Designing a small binder for a DUF488 protein from Bdellovibrionota

A phenylalanine sits in an arginine-rich loop of our target, a DUF488 domain-containing protein from Bdellovibrionota. That loop and the nearby helices form the site for an 89-residue helical minibinder. Structures and outcomes here are all computed, so every change in binding is a prediction rather than a measurement.

The target sequence: MLRQGSVSDLITDRVNREKGYVVITMRRYPRFVRRELRDEYLSTMSPDSKLHESWLSAKRRHHDHNGAFSRVHYENRFTVSPEGWADLERLCRLAKRKTVYLVCQCRVGDRCHREMLLMLAREIFNTPAEEPKNDYPDFKKRIPGFRRSISRQLPRSA

The starting binder: NSGQAVAALRERLREIQRAADENGLSDQEQYSRFFDAIKDLRRSGQMSAEQFEQALGIAARKAFEANDDPDTKAREVLRDIVEEFVRQQ

A model of the two together, with the target as the first chain:
């Protein structure tokens, strides 16, 4: 099953590292996190640099995490590279036999690309995933388009 | 109680800074020791549950904000974390 966690959850031992597979999914590796706390680091499922910088700038200016997410139209701009799709599919296969934690800096309960990845896992790869804490109505409308695009880029599962 | 948490956290920061000067700790190791110190202060009862969550929240936020700036050093970020924690007490 895919689950979500924050870096704070990881460093305070609220993520089950002994039985789970821990994936940090952030644009840059969090320098404050020991490499021993995670099994994998992937930037391939993270927002591109333009979106990341836009969101970070809006967050600094407005001091409002979820407001900044809306202001930069994150739901409409977030996408996943071909490499990111391959990584997500691989993690979805792993999630069928063990718990996989997607970990980013955002607190659980804040709007985040991590929750949109959970939606993609459920809707495209039919993988059990934790229910997002937030609603992503604009992103949900884009999922059929992702499904069509992926069938052209990735080998079909048997 | 708030005086205890502040004094303890300041002492743990001084210990980390001393170790960094003597042993050449990387930024990652300094952060790691600081987060371990917050956890230790909670376990020993020197921080309340509320103080722990405050300290952890400030630490995670400021460390994340510094993550995208390679010129910002852990020593500076850790000092800023402690100063903000003190202000919130």
């Amino acid at each position: 099953m895919l689950r979500q966690g924050s870096v704070s959850d990881l460093i305070t031992d609220r993520v089950n590292r002994e039985k789970g597979y821990v994936v940090i999914t952030m644009r840059r590796y969090p320098r404050f996190v020991r490499r021993e706390l995670r099994d994998e680091y992937l930037s391939t499922m993270s927002p591109d640099s333009k979106l990341h910088e836009s969101w970070l700038s809006a967050k600094r200016r407005h001091h409002d995490h979820n407001g900044a997410f809306s202001r930069v139209h994150y739901e409409n701009r977030f996408t996943v590279s071909p490499e990111g799709w391959a990584d997500l599919e691989r993690l979805c296969r792993l999630a069928k036999r063990k718990t996989v934690y997607l970990v980013c800096q955002c607190r659980v309960g804040d709007r985040c690309h991590r929750e949109m990845l959970l939606m993609l896992a459920r809707e495209i790869f039919n993988t059990p995933a934790e229910e997002p804490k937030n609603d992503y109505p604009d992103f949900k409308k884009r999922i059929p388009g992702f499904r069509r695009s992926i069938s052209r880029q990735l080998p079909r599962s048997a | 109680n708030s005086g205890q948490a502040v004094a303890a956290l300041r002492e743990r920061l001084r210990e980390i800074q001393r170790a960094a000067d003597e042993n050449g700790l990387s930024d990652q190791e300094q952060y790691s020791r600081f987060f371990d110190a917050i956890k230790d202060l909670r376990r020993s009862g020197q921080m309340s549950a509320e103080q722990f969550e405050q300290a952890l929240g400030i630490a995670a936020r400021k460390a994340f904000e510094a993550n995208d700036d390679p010129d910002t050093k852990a020593r500076e970020v850790l000092r800023d974390i402690v100063e903000e924690f003190v202000r919130q007490q």

The phenylalanine is the target's Phe32, and the binder faces it with its second and third helices. Each variant is made from the best design so far and compared with it.

F52H changes the binder's Phe52, in the third helix, which only grazes the target's Thr12. The predicted affinity stays about where it was. Histidine makes no steady contact with the target, suggesting that this peripheral position contributes little. The edit is not kept.

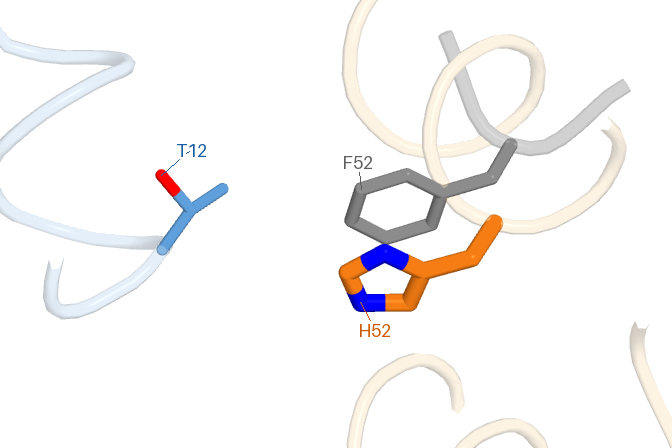
F52H beside the target's Thr12, with the old side chain in gray, the new one in orange and target residues in blue. Throughout, dashed lines are the polar contacts of just the one model drawn; the discussion ignores those that don't recur across predictions.

A66E puts an acid near the end of the third helix, where the binder's Ala66 hydrogen-bonds through its backbone to the target's Arg31. In the prediction, this variant falls far behind the best design so far. It has no reliable bound arrangement to inspect. Glutamate looks like a natural partner for arginine, but may be hard to accommodate beside that backbone bond.

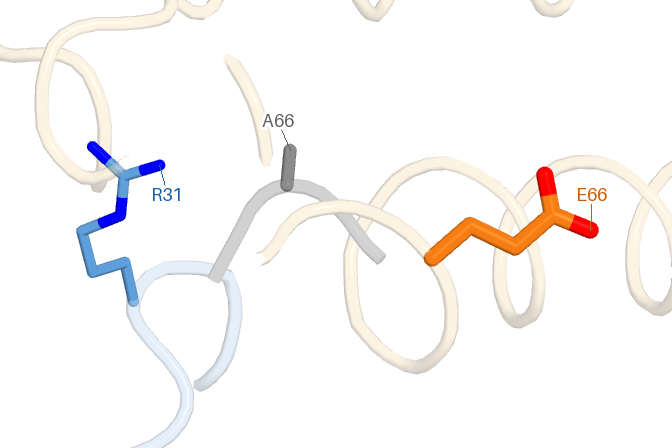
A66E laid onto the earlier design's pose, with the target's Arg31.

A66D tries the shorter acid at the same alanine, again next to the target's Arg31. It is expected to weaken binding. The placement of the binder is again uncertain, so any explanation is tentative, but shortening the acid does not seem enough to make it suit this spot.

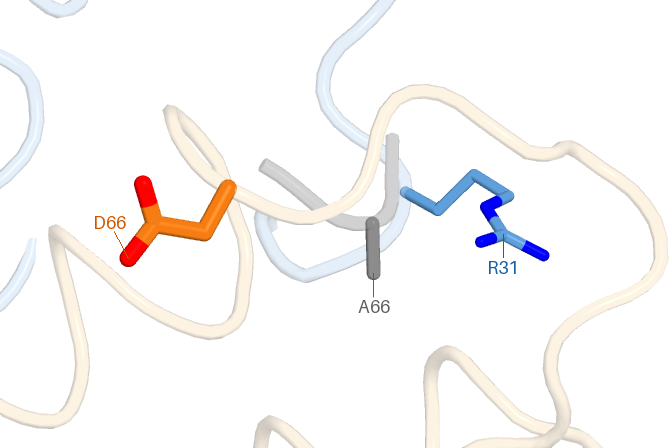
A66D laid onto the earlier design's pose, with the target's Arg31.

E53D shortens the binder's Glu53, a third-helix residue that forms a salt bridge with the target's Arg14. Modelled affinity hardly moves. Aspartate makes the same bridge, probably because the flexible arginine can meet either acid. Glutamate stays.

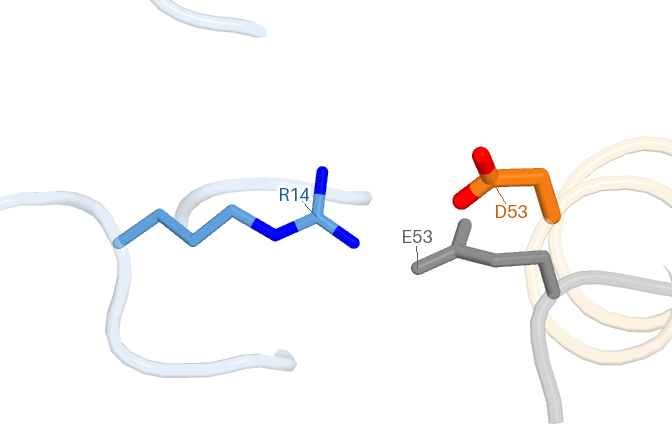
E53D with the target's Arg14.

L56A trims the binder's Leu56, which rests against the target's Ile11 and Thr12 from the third helix. The variant is predicted to perform like the best design so far. Alanine only brushes the target's Ser8 and Thr12, while the binder's Ala60 picks up contact with Ser8. The leucine's packing appears dispensable, though removing it brings no benefit and it is retained.

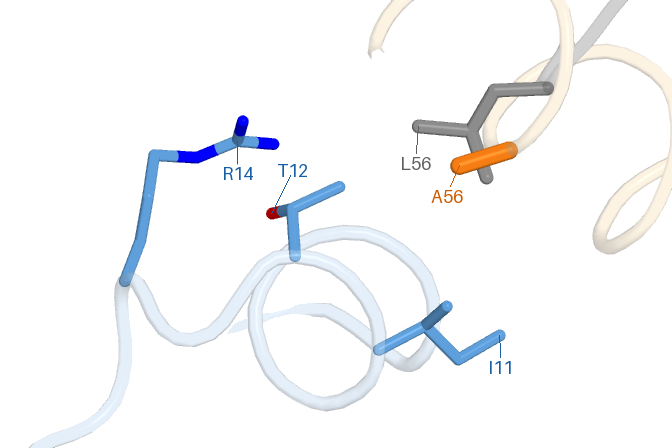
L56A with the target's Ile11, Thr12 and Arg14.

Y31F removes the hydroxyl from the binder's Tyr31, which lies against the target's Phe32 from the second helix. This is expected to leave binding much as it is. The new ring still meets Phe32, with some reshuffling of the contacts around it, so the hydroxyl seems unnecessary. The edit is not carried forward.

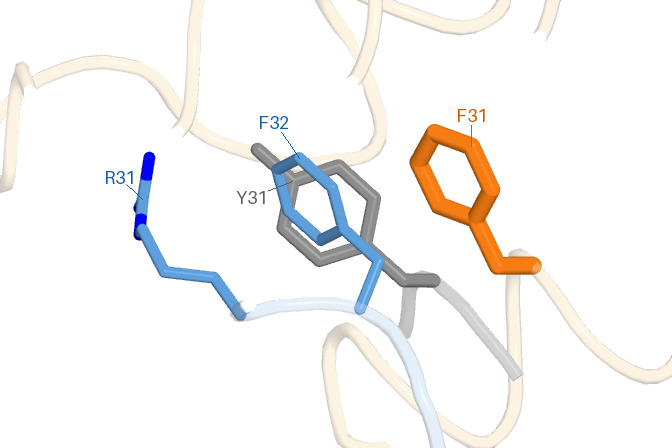
Y31F with the target's Arg31 and Phe32.

N67W replaces the binder's Asn67, in the third helix, which hydrogen-bonds to the backbone of the target's Tyr29 and Arg31 and sits against Pro30. Predicted affinity drops sharply, and no dependable pose emerges. A small amide can both donate and accept hydrogen bonds along a loop's backbone. Tryptophan probably cannot reproduce that pattern, and may be too bulky as well.

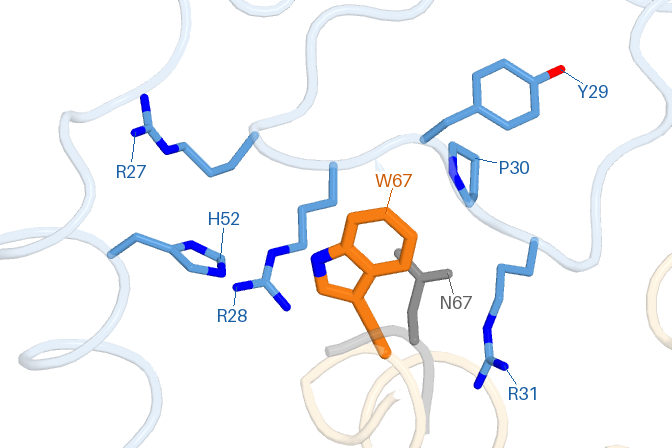
N67W laid onto the earlier design's pose, with target residues including Tyr29, Pro30 and Arg31.

Y31Q swaps the binder's Tyr31, and its ring contact with the target's Phe32, for a flexible polar side chain. The variant underperforms the best design so far in the prediction. Its position on the target is unresolved, but since phenylalanine was tolerated here, the missing ring is a plausible cause.

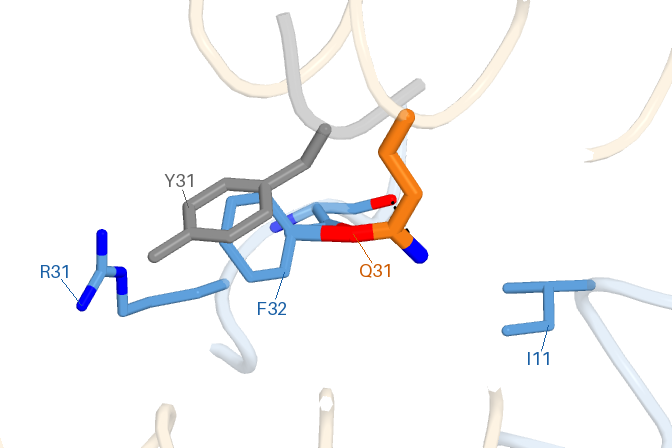
Y31Q with the target's Ile11, Arg31 and Phe32.

Y31H offers the target's Phe32 a smaller, more polar ring in place of the same tyrosine. Binding is expected to stay about the same. Histidine keeps the contact with Phe32. Taken together, the edits here suggest that a flat aromatic face matters more than which ring supplies it. Tyrosine remains in place.

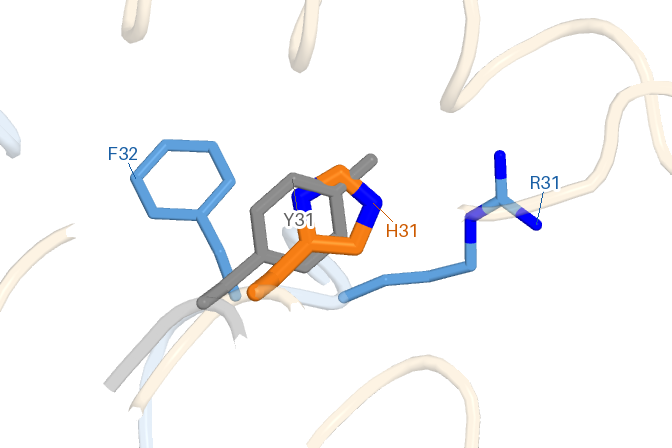
Y31H with the target's Arg31 and Phe32.

D68E lengthens the binder's Asp68, at the end of the third helix, which forms a salt bridge with the target's Arg28 and a hydrogen bond with the target's His52. The predicted affinity rises. Glutamate keeps both interactions and also reaches the target's Leu56, while the binder's neighboring Asn67 engages the target's Arg31 more fully. The extra carbon probably lets the acid reach its partners while adding some nonpolar contact. This becomes the best design so far.

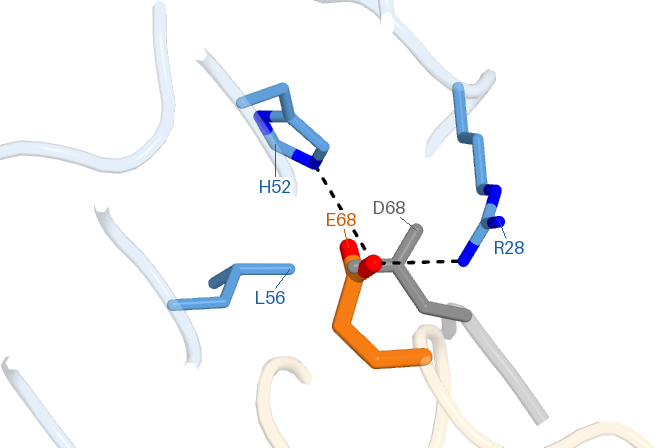
D68E with the target's Arg28, His52 and Leu56.

A60F puts a large ring on the binder's third helix, where Ala60 makes only glancing contact with the target's Ser8. The variant is predicted to outperform the best design so far by a wide margin. Phe60 settles against the target's Ser8, Ile11 and Phe32, and the binder's Phe64 gains contact with the target's Val7. The ring likely fills a largely hydrophobic space that alanine left open. That seems to outweigh the losses nearby, including the salt bridge from the binder's Glu53 to the target's Arg14. A60F is carried forward along with D68E.

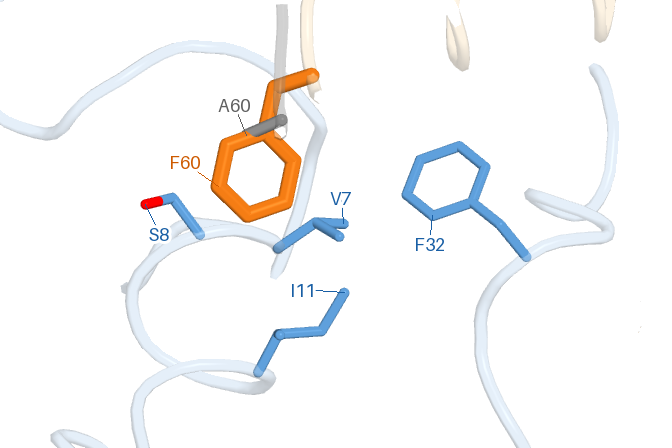
A60F with the target's Val7, Ser8, Ile11 and Phe32.

A63L enlarges the binder's Ala63, one helical turn along, which already touches the target's Phe32. Computed affinity is essentially unchanged. Leucine meets the same ring and finds no new partner, so there may be little left to gain from extra bulk here. Alanine stays.

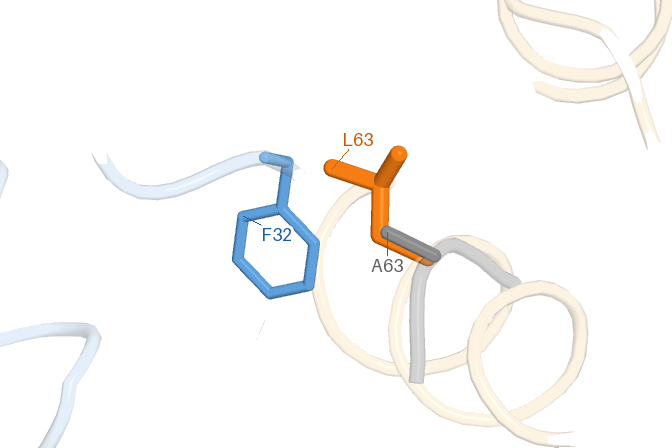
A63L with the target's Phe32.

F52Y adds a hydroxyl to the binder's Phe52, which in the current design has no steady contact with the target. The prediction puts it level with the best design so far. Tyrosine just skims the target's Thr12. As with histidine, the position seems too marginal to matter, and the edit is set aside.

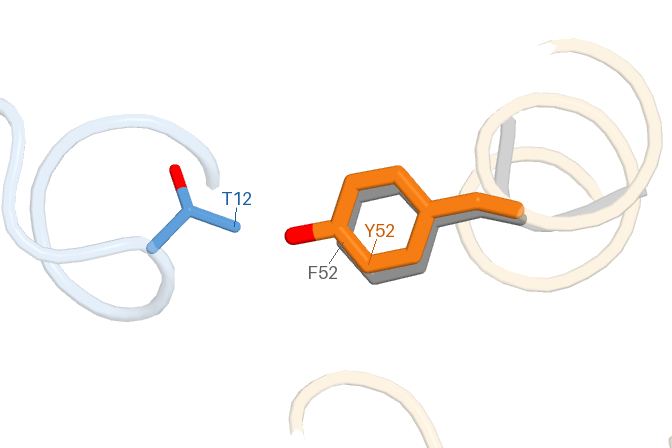
F52Y with the target's Thr12.

N67Q extends the binder's Asn67 by one carbon, at the point where it bonds to the target's Tyr29 and Arg31 and lies against Pro30. It is expected to weaken binding. Glutamine preserves those contacts, but the binder's Glu68 loses its hydrogen bond to the target's His52. A longer amide may only fit by nudging its neighbor. Together with the tryptophan result, this suggests a spot sized for asparagine.

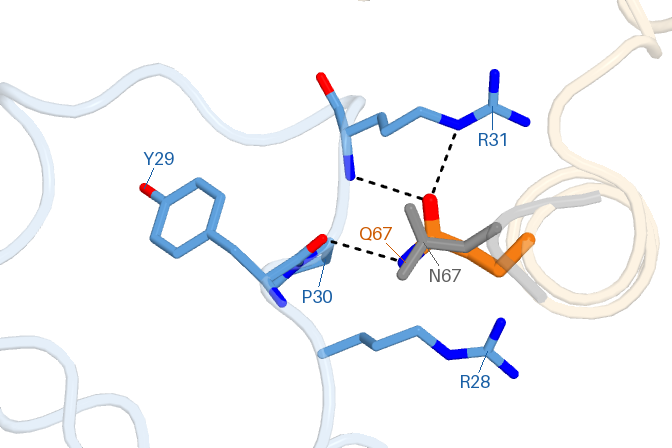
N67Q with the target's Arg28, Tyr29, Pro30 and Arg31.

D69S removes the charge from the binder's Asp69, a residue in the loop after the third helix whose backbone hydrogen-bonds to the target's Arg31. Predicted affinity holds roughly steady. Serine makes the same backbone bond, which would explain why the acid can go at little cost. The edit is not adopted.

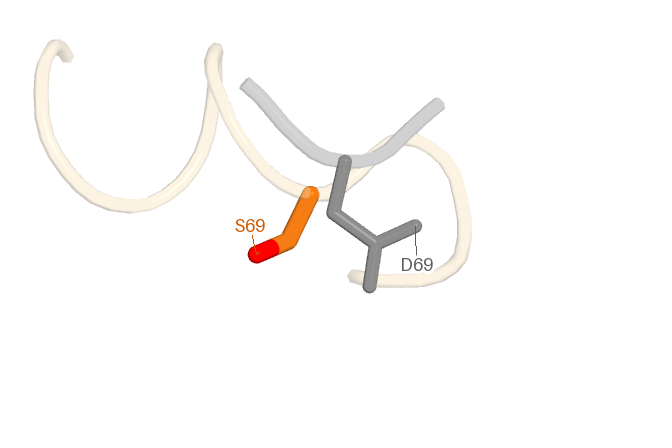
D69S, with no target residue close enough to be drawn.

A66E is now tried on the design carrying D68E/A60F, where the binder's Ala66 still bonds through its backbone to the target's Arg31. The variant is predicted to do far worse than the best design so far. This time there is a pose to read: Glu66 keeps the backbone bond but forms no salt bridge, and the binder's Asp69 loses its own bond to Arg31. An acid here may disturb the way the backbone cradles the arginine while offering nothing in return, which would fit the earlier results with both acids.

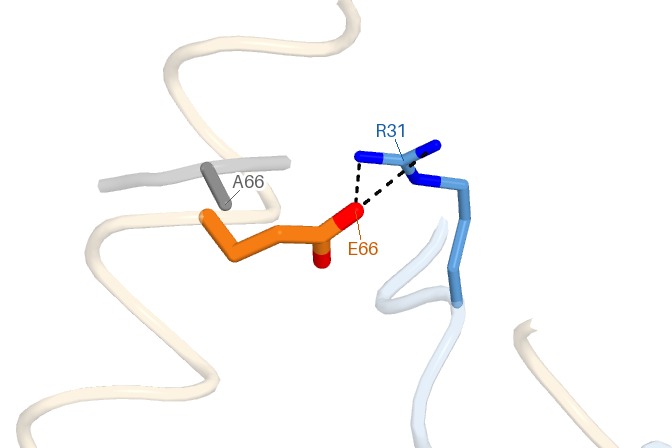
A66E with the target's Arg31.

K39Q neutralizes the binder's Lys39, in the second helix, which forms a salt bridge with the target's Asp13 and a hydrogen bond to the backbone of the target's Ile11. This is expected to weaken binding severely. Glutamine keeps the hydrogen bond but cannot make the salt bridge, so the positive charge is probably what counts.

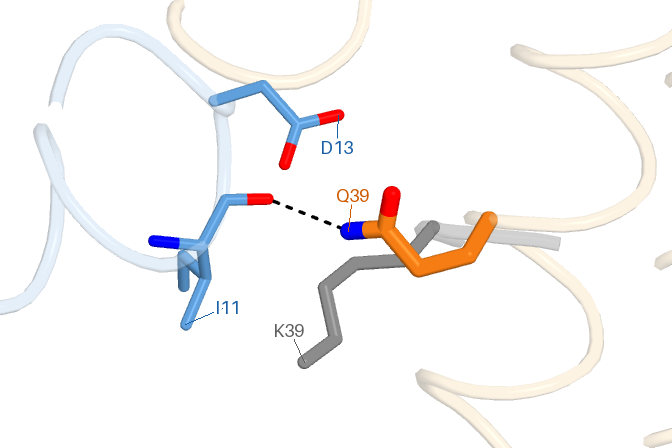
K39Q with the target's Ile11 and Asp13, the old binder laid onto the new pose.

A63F places an aromatic ring at the binder's Ala63, which touches the target's Phe32. The modelled affinity falls steeply. The new ring still contacts Phe32, and the binder's Gln28 loses its packing against the target's Val33. These changes hardly explain so large a drop, particularly as leucine loses that contact too and is tolerated. A rigid ring may simply crowd a space already shared with the binder's Phe60.

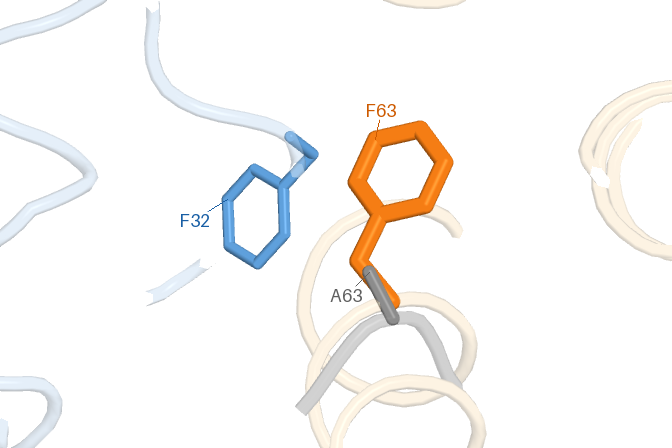
A63F with the target's Phe32.

The best design overall is A60F/D68E, predicted to bind far better than the start.

Its sequence: NSGQAVAALRERLREIQRAADENGLSDQEQYSRFFDAIKDLRRSGQMSAEQFEQALGIAFRKAFEANEDPDTKAREVLRDIVEEFVRQQ

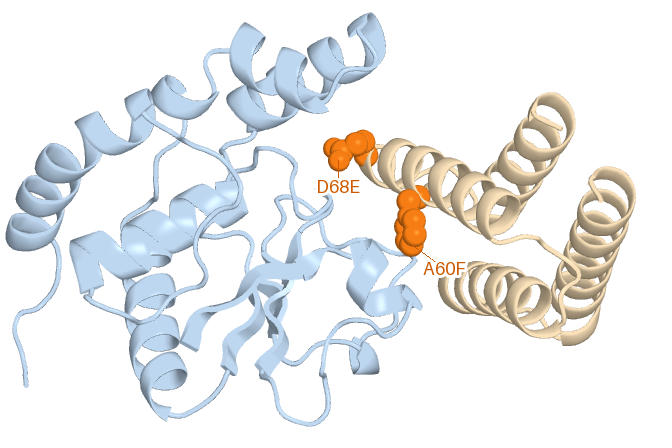
The final complex, with the target in pale blue, the binder in pale orange and the side chains changed by A60F/D68E as orange spheres.

The predictions favor a binder that surrounds the target's Phe32 and the hydrophobic surface around Val7 and Ile11. On the binder, that means a large nonpolar ring at position 60, an aromatic at 31, and alanine or leucine at 63. The binder's Phe35 and Phe64 join this cluster, and its Gln28 and Ser32 bond to the target's loop, although none of these four was varied.

Around that core, the predictions favor closely fitted polar groups: lysine at binder position 39 for the target's Asp13, asparagine at 67 for the loop backbone, and alanine at 66, where the binder's backbone holds the target's Arg31. Glutamate is preferred at 68. In the final model it contacts the target's His52 and Leu56, though it no longer shows the Arg28 salt bridge and lies near the like charge of the target's Glu53.

Binder positions 52, 53, 56 and 69 tolerate the edits tried. The changes to avoid, by these predictions, are an acid at 66, a larger residue at 67, phenylalanine at 63, and the loss of either the ring at 31 or the positive charge at 39.